Designing a minibinder against a Pseudoalteromonas CASTOR ACT domain protein

The target is a CASTOR ACT domain-containing protein from Pseudoalteromonas, possibly just one domain of it. Its site is mostly loops and strands, mixing nonpolar patches with many charged side chains.

Target sequence: MNFNLRVLPELYSIYKLKDLSNIELPKTREFFSLTVTDDEYSLISSVEIDSEYESVSRNWKCIKVDGELPFDAVGVTASLCSAVANGGVSLFAVCTHDRDFILIEENTLEQAIELLKGAGHKFDL

The starting binder, 94 residues long: SGERERILNRFEAAAFRLARAVNAKDEGGARRAKREIFSALEELVRKGRMLERVARSLERLADLYISRGRMSERDAEQYVRAARTNVRLYELLN

In silico complex, binder last:
Amino acid sequence: MNFNLRVLPELYSIYKLKDLSNIELPKTREFFSLTVTDDEYSLISSVEIDSEYESVSRNWKCIKVDGELPFDAVGVTASLCSAVANGGVSLFAVCTHDRDFILIEENTLEQAIELLKGAGHKFDL
Amino acid sequence: SGERERILNRFEAAAFRLARAVNAKDEGGARRAKREIFSALEELVRKGRMLERVARSLERLADLYISRGRMSERDAEQYVRAARTNVRLYELLN
């Protein structure tokens, strides 16, 4: 199954936060992700944060899968991730109600794009 | 090309002026820097170096920094890097 993909314009940082104090939702954004588990507060943001964090990984780009994905779509995330990972490029995936997002380090973005195009996917300009 | 780099250098200088003006609460300086940023982005679009939707997203990001009332030096660095990467990406995909 082949998708139209779109590289989002911003650069993102991935933070491990100490707590949720002072987290603000940007009023305008293409992508912002906060994940909370029993032992982690993980934030992906395109703007610098004021909150205390334990660590940060910077200079990520986000590839958005255009179109809404039904919950029963089989293997969509796995197919996209496998195309990139099989070429030796690291990624993080974020799946939402409507669609998938794939974060790629900027220094390997062009390689990831070539891998995804080689798998038959198209990039929307 | 030299023209593309000149436009990007103008964008970069304006981005750092925006950060300084926003952090200093210098509304006039922020407005001037914003105009220079938007002018550079629109020129990149007009010259076929950037998609209009990308330029508008970067314009909204500048407005976000202004409305937040803060734009760290790292925000400015990331903003400039994003613009340069999008220009390269346009060339790759176009």

The binder meets the site with its third and fourth helices and the adjoining loops. All structures and binding effects here are predicted from computer models, not measured. Each trial makes one or more swaps in the template, meaning the best design so far.

Versus the starting template, S57K is predicted to bind worse. Binder Ser57, in helix 3, rests against target Pro9 and hydrogen-bonds to target Glu30. Lysine forms a salt bridge with Glu30, but binder Arg60 loses its own, so the longer side chain may simply displace its neighbor.

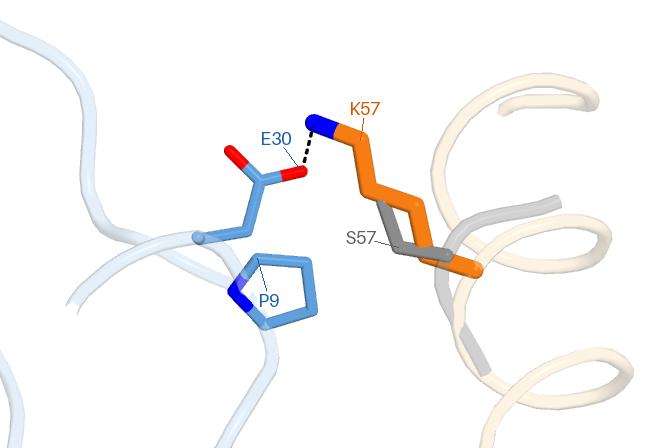
S57K beside target Pro9 and Glu30, with the old side chain gray, the new one orange and target residues blue. In every panel, a dashed line is a polar contact in that particular model; a bond that most other predictions lack is treated as absent in the text.

S57R+L89M is a probable impairment. Arg57 reaches further than serine, forming a salt bridge with target Glu10 and hydrogen bonds to Thr28, but binder Arg60 again loses Glu30. In helix 4, Met89 trades leucine's contact with target Val7 for Leu109. Either swap could be responsible, though neither long cation at 57 has brought a gain.

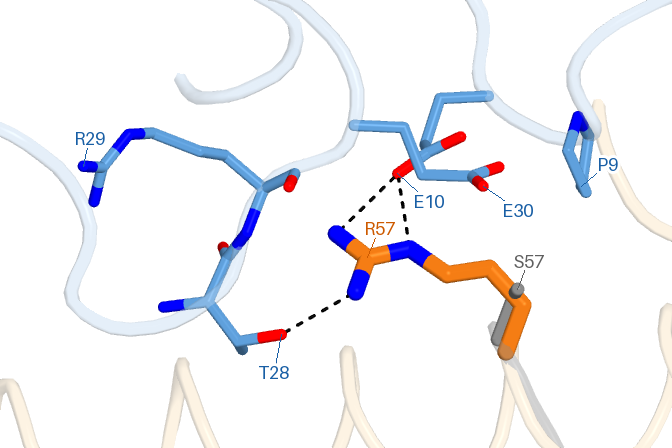
S57R with target Pro9, Glu10, Thr28, Arg29 and Glu30.

N86Q gives a predicted loss of affinity. Binder Asn86, in helix 4, hydrogen-bonds to the backbone of target Pro9. Glutamine, one carbon longer, bonds to the Leu8 backbone instead, and binder Ala82 loses touch with target Leu11. Despite gains elsewhere, the shorter amide seems to seat the helix better.

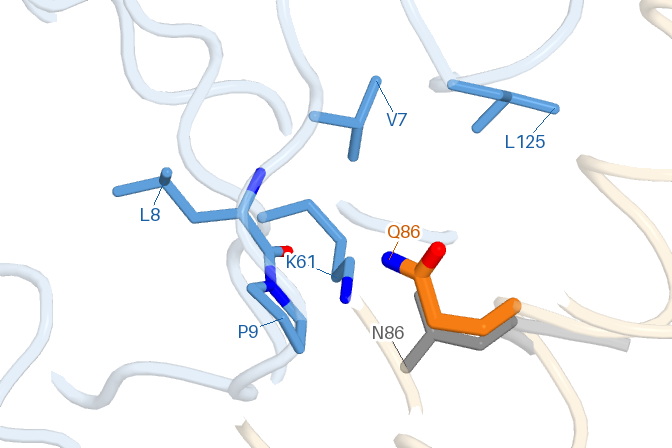
N86Q with target Val7, Leu8, Pro9, Lys61 and Leu125.

For R53K+Q78E, the modelled interface binds far worse. Lys53, in helix 3, gives up arginine's packing against target Arg6 while staying near its like charge. In helix 4, Gln78 only grazes the target, whereas Glu78 contacts Leu11 and forms a salt bridge with Arg58. Lost packing or the cost of burying a carboxylate could be at fault, but the swaps cannot be separated.

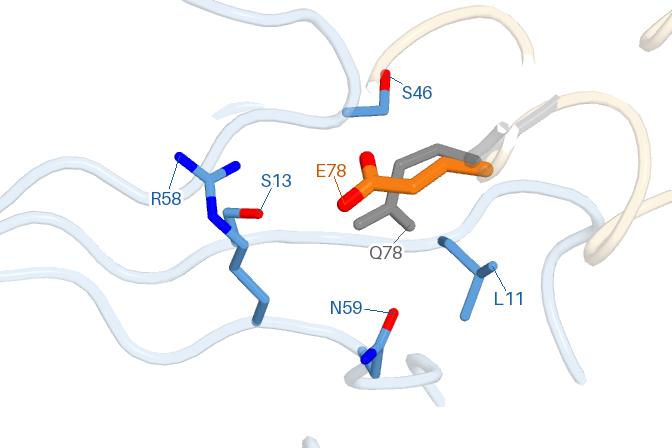
Q78E with target Leu11, Ser13, Ser46, Arg58 and Asn59.

The L93Y variant is expected to engage the target about as strongly as the template does. Binder Leu93, late in helix 4, lies against target Phe123 and Leu125. Tyrosine keeps Leu125, exchanges Phe123 for Ile113 and hydrogen-bonds to Glu114. It looks like an even trade, and leucine stays.

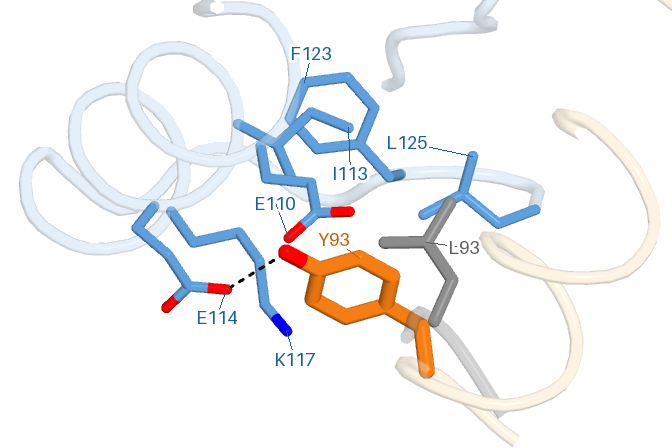
L93Y with target Glu110, Ile113, Glu114, Lys117, Phe123 and Leu125.

Against the template, L64I is predicted to bind about equally well. This helix 3 side chain shifts from target Pro26 to Thr28, apparently replacing one modest nonpolar contact with another. The template is unchanged.

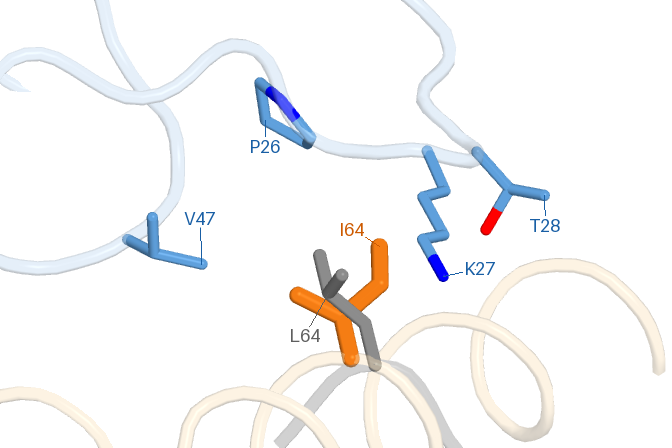
L64I with target Pro26, Lys27, Thr28 and Val47.

L93D probably impairs binding. Aspartate keeps leucine's contact with target Leu125 and gains a salt bridge with Lys117, but loses Phe123. Tyrosine also lost Phe123 without a net cost, so the likelier problem is putting a short, charged group on a greasy patch.

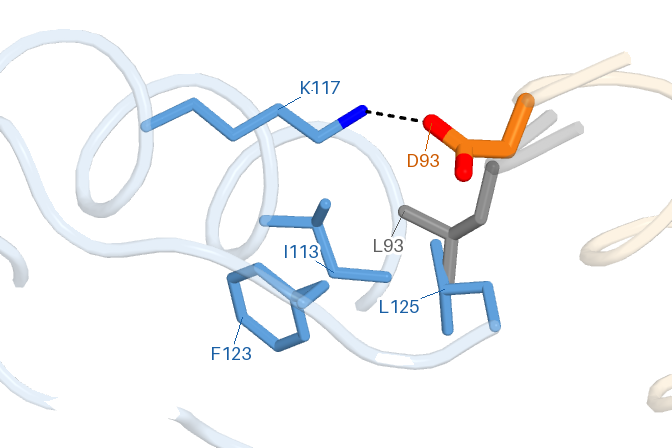
L93D with target Ile113, Lys117, Phe123 and Leu125.

S57T+R81V brings a large predicted drop in affinity. The variant cannot be placed reliably on the target, so its contacts are unknown. Threonine adds a branch where Ser57 meets target Pro9 and Glu30. Valine removes the charge and reach of helix 4's Arg81, which lies along target Leu11 and Asn59 and pairs with Glu106. That is a plausible cause, but it is not tested alone.

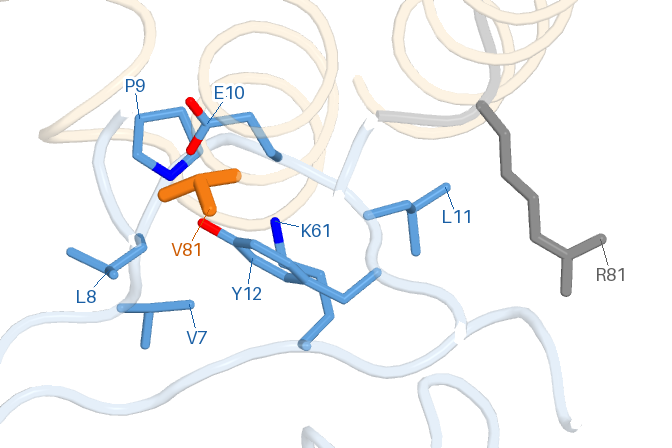
R81V, laid onto the earlier design's pose, with target Val7, Leu8, Pro9, Glu10, Leu11, Tyr12 and Lys61.

With R70I+R74L, the interface is computed to bind much as before. Ile70, in the loop between the two helices, gives up arginine's salt bridges to target Glu24 and Asp50. Leu74, in helix 4, still touches target Arg58 but removes a like-charge pairing. The effects may cancel, or both may be small. Neither swap is kept.

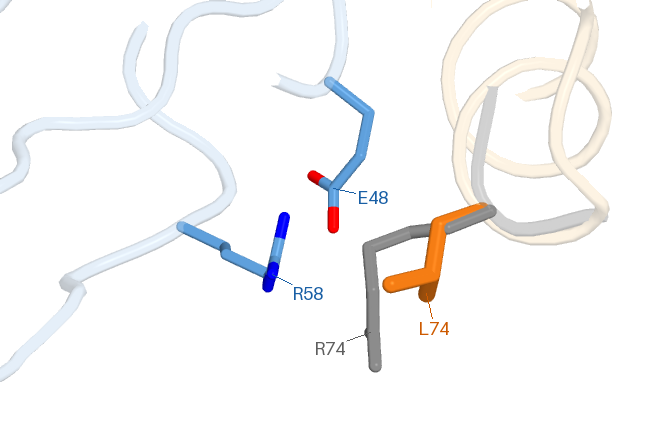
R74L with target Glu48 and Arg58.

The R70K+A82W variant is expected to engage the target less strongly than the template. Lys70 keeps the bridge to target Asp50 but not Glu24. In helix 4, Trp82 extends alanine's Leu11 contact to Pro9 and Glu10. Meanwhile, binder Ser57 and Asp75 lose hydrogen bonds and Arg68 leaves target Val47. The bulky ring may be levering the binder out of position, though Lys70 could contribute.

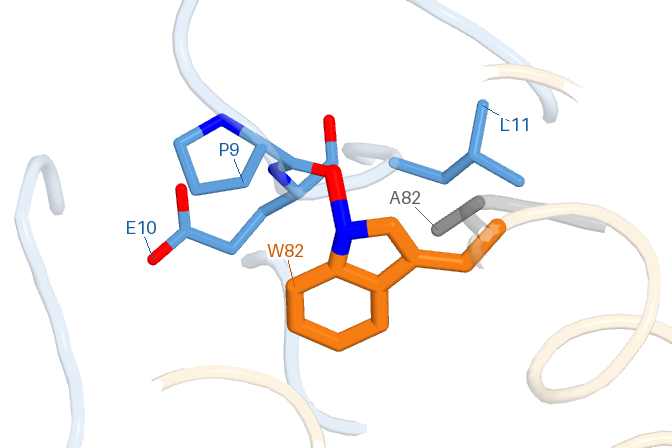
A82W with target Pro9, Glu10 and Leu11.

Versus the template, L64E is predicted to bind better. Glutamate keeps leucine's contact with target Pro26 and adds hydrogen bonds to the backbone of Lys27 and Thr28, while binder Ser67 gains one to Lys27. A carboxylate can accept bonds from exposed backbone NH groups, which neither leucine nor isoleucine can do, and that probably explains the gain. This becomes the template.

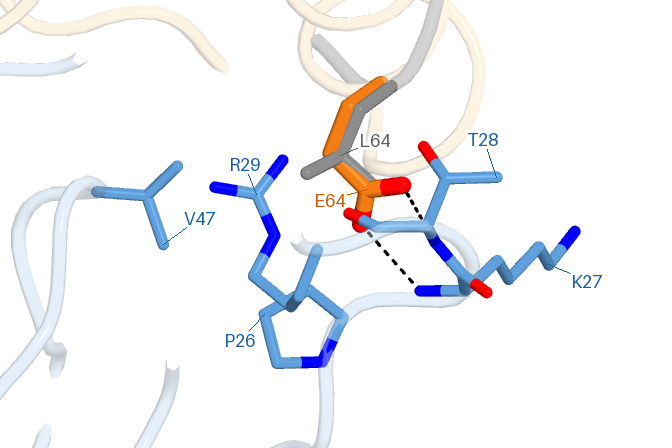
L64E with target Pro26, Lys27, Thr28, Arg29 and Val47.

L61V+L93R is a probable impairment, and a large one. In helix 3, Leu61 only skims the target, while Val61 touches Glu10 and Arg29 with no way to hydrogen-bond to their side chains. Arg93 keeps target Leu125 but loses Phe123, and binder Arg60 and Ser67 lose polar contacts. Another charge at 93 faring poorly fits the aspartate result, but valine may share the blame.

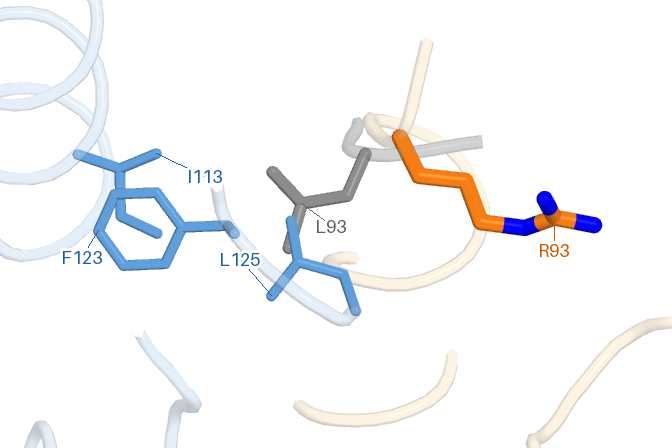
L93R with target Ile113, Phe123 and Leu125.

A62V leaves predicted affinity about level. Neither alanine nor valine at this helix 3 position makes lasting contact with the target, so little change is unsurprising. Ala62 stays.

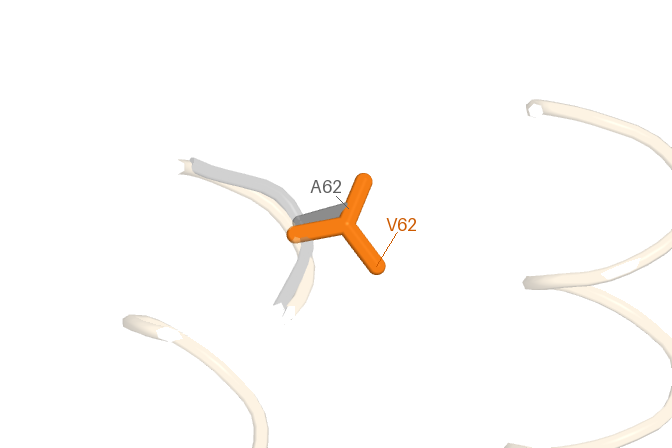
A62V, with no target residue near enough to draw.

For E73D, the modelled interface binds much the same. This helix 4 position has no consistent target contact with either acid. Binder Leu92 and Asn94 lose contacts with target Ile113 and Leu125 at no evident cost, and Glu73 stays.

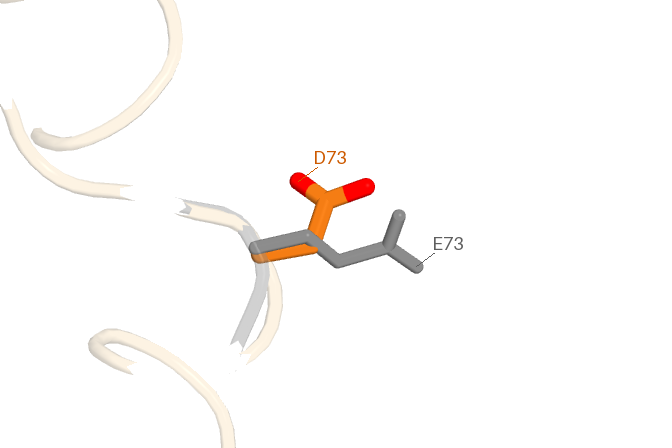
E73D, with no target residue close enough to show.

The L51S variant is expected to engage the target more strongly than the template. In the loop before helix 3, serine touches target Leu125 just as leucine did, and binder Tyr90 now reaches that residue too. The smaller side chain may make room, though the contacts explain this only partly. Ser51 joins Glu64 in the template.

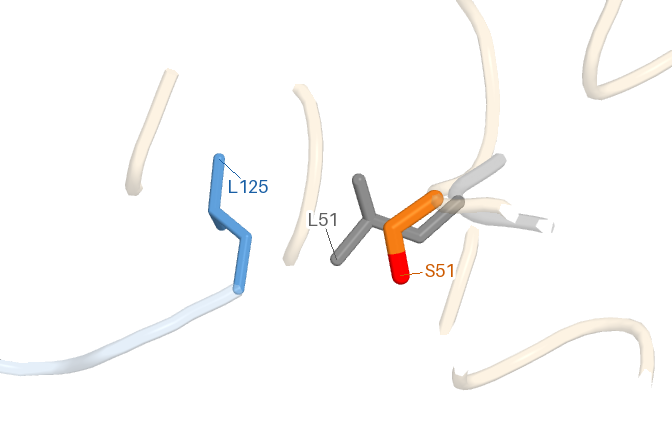
L51S with target Leu125.

Against that template, L61N+S72K is predicted to bind better. Where leucine made only faint contact, Asn61 hydrogen-bonds to target Glu10, Thr28 and Arg29, a polar cluster suited to an amide that both donates and accepts. In the loop between the helices, Lys72 replaces serine's hydrogen bond to target Glu48 with packing there, a bond to the Ile49 backbone and a salt bridge with Asp50. Binder Glu64 also gains a salt bridge to target Arg29, and Arg74 one to Glu48. These gains seem to outweigh Arg60 losing Glu30 and Arg68 losing Val47 and Glu48. Both swaps are kept, and neither can be credited alone.

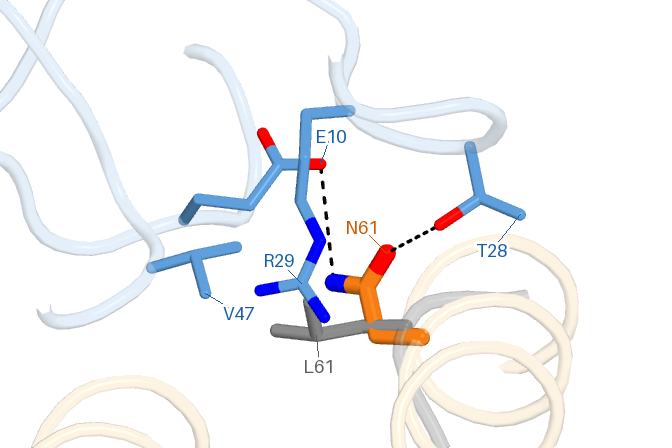
L61N with target Glu10, Thr28, Arg29 and Val47.

The best design overall is L51S+L61N+L64E+S72K, with a confidently modelled interface and far better predicted binding than the start.

Final sequence: SGERERILNRFEAAAFRLARAVNAKDEGGARRAKREIFSALEELVRKGRMSERVARSLERNADEYISRGRMKERDAEQYVRAARTNVRLYELLN

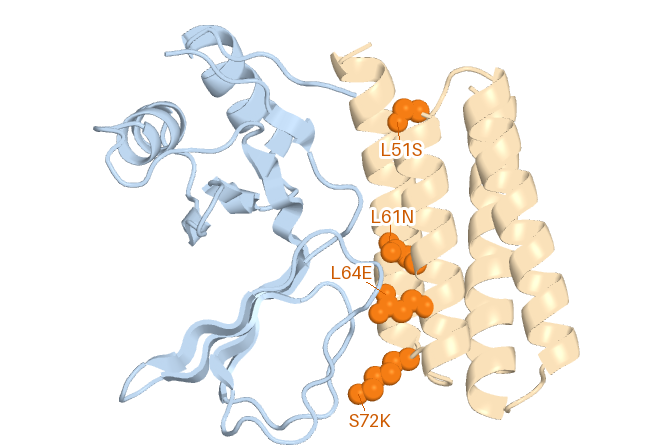
The final complex, target pale blue and binder pale orange, with side chains that differ from the start as orange spheres.

So what does this target want? Along its loop from Pro26 to Arg29, the predictions favor hydrogen-bonding side chains on the binder, most clearly glutamate at 64. Asparagine at 61 is favored jointly with lysine at 72, which faces the acidic stretch from target Glu48 to Asp50. Around target Pro9, they favor keeping the short, polar Ser57 and Asn86. Near target Leu125, they favor a small serine at 51 and a large, uncharged leucine or tyrosine at 93. Binder Arg53, Gln78, Arg81 and Ala82 also line the interface and are sensible to keep, although each was changed only as part of a losing pair.

The predictions argue against long cations at 57, a longer amide at 86, charge at 93 and possibly bulk at 82. Conservative swaps at 62 and 73, off the interface, offer little. A new salt bridge is not sufficient evidence of improvement, since several variants gain one and still lose predicted affinity, so always check what the swap gives up.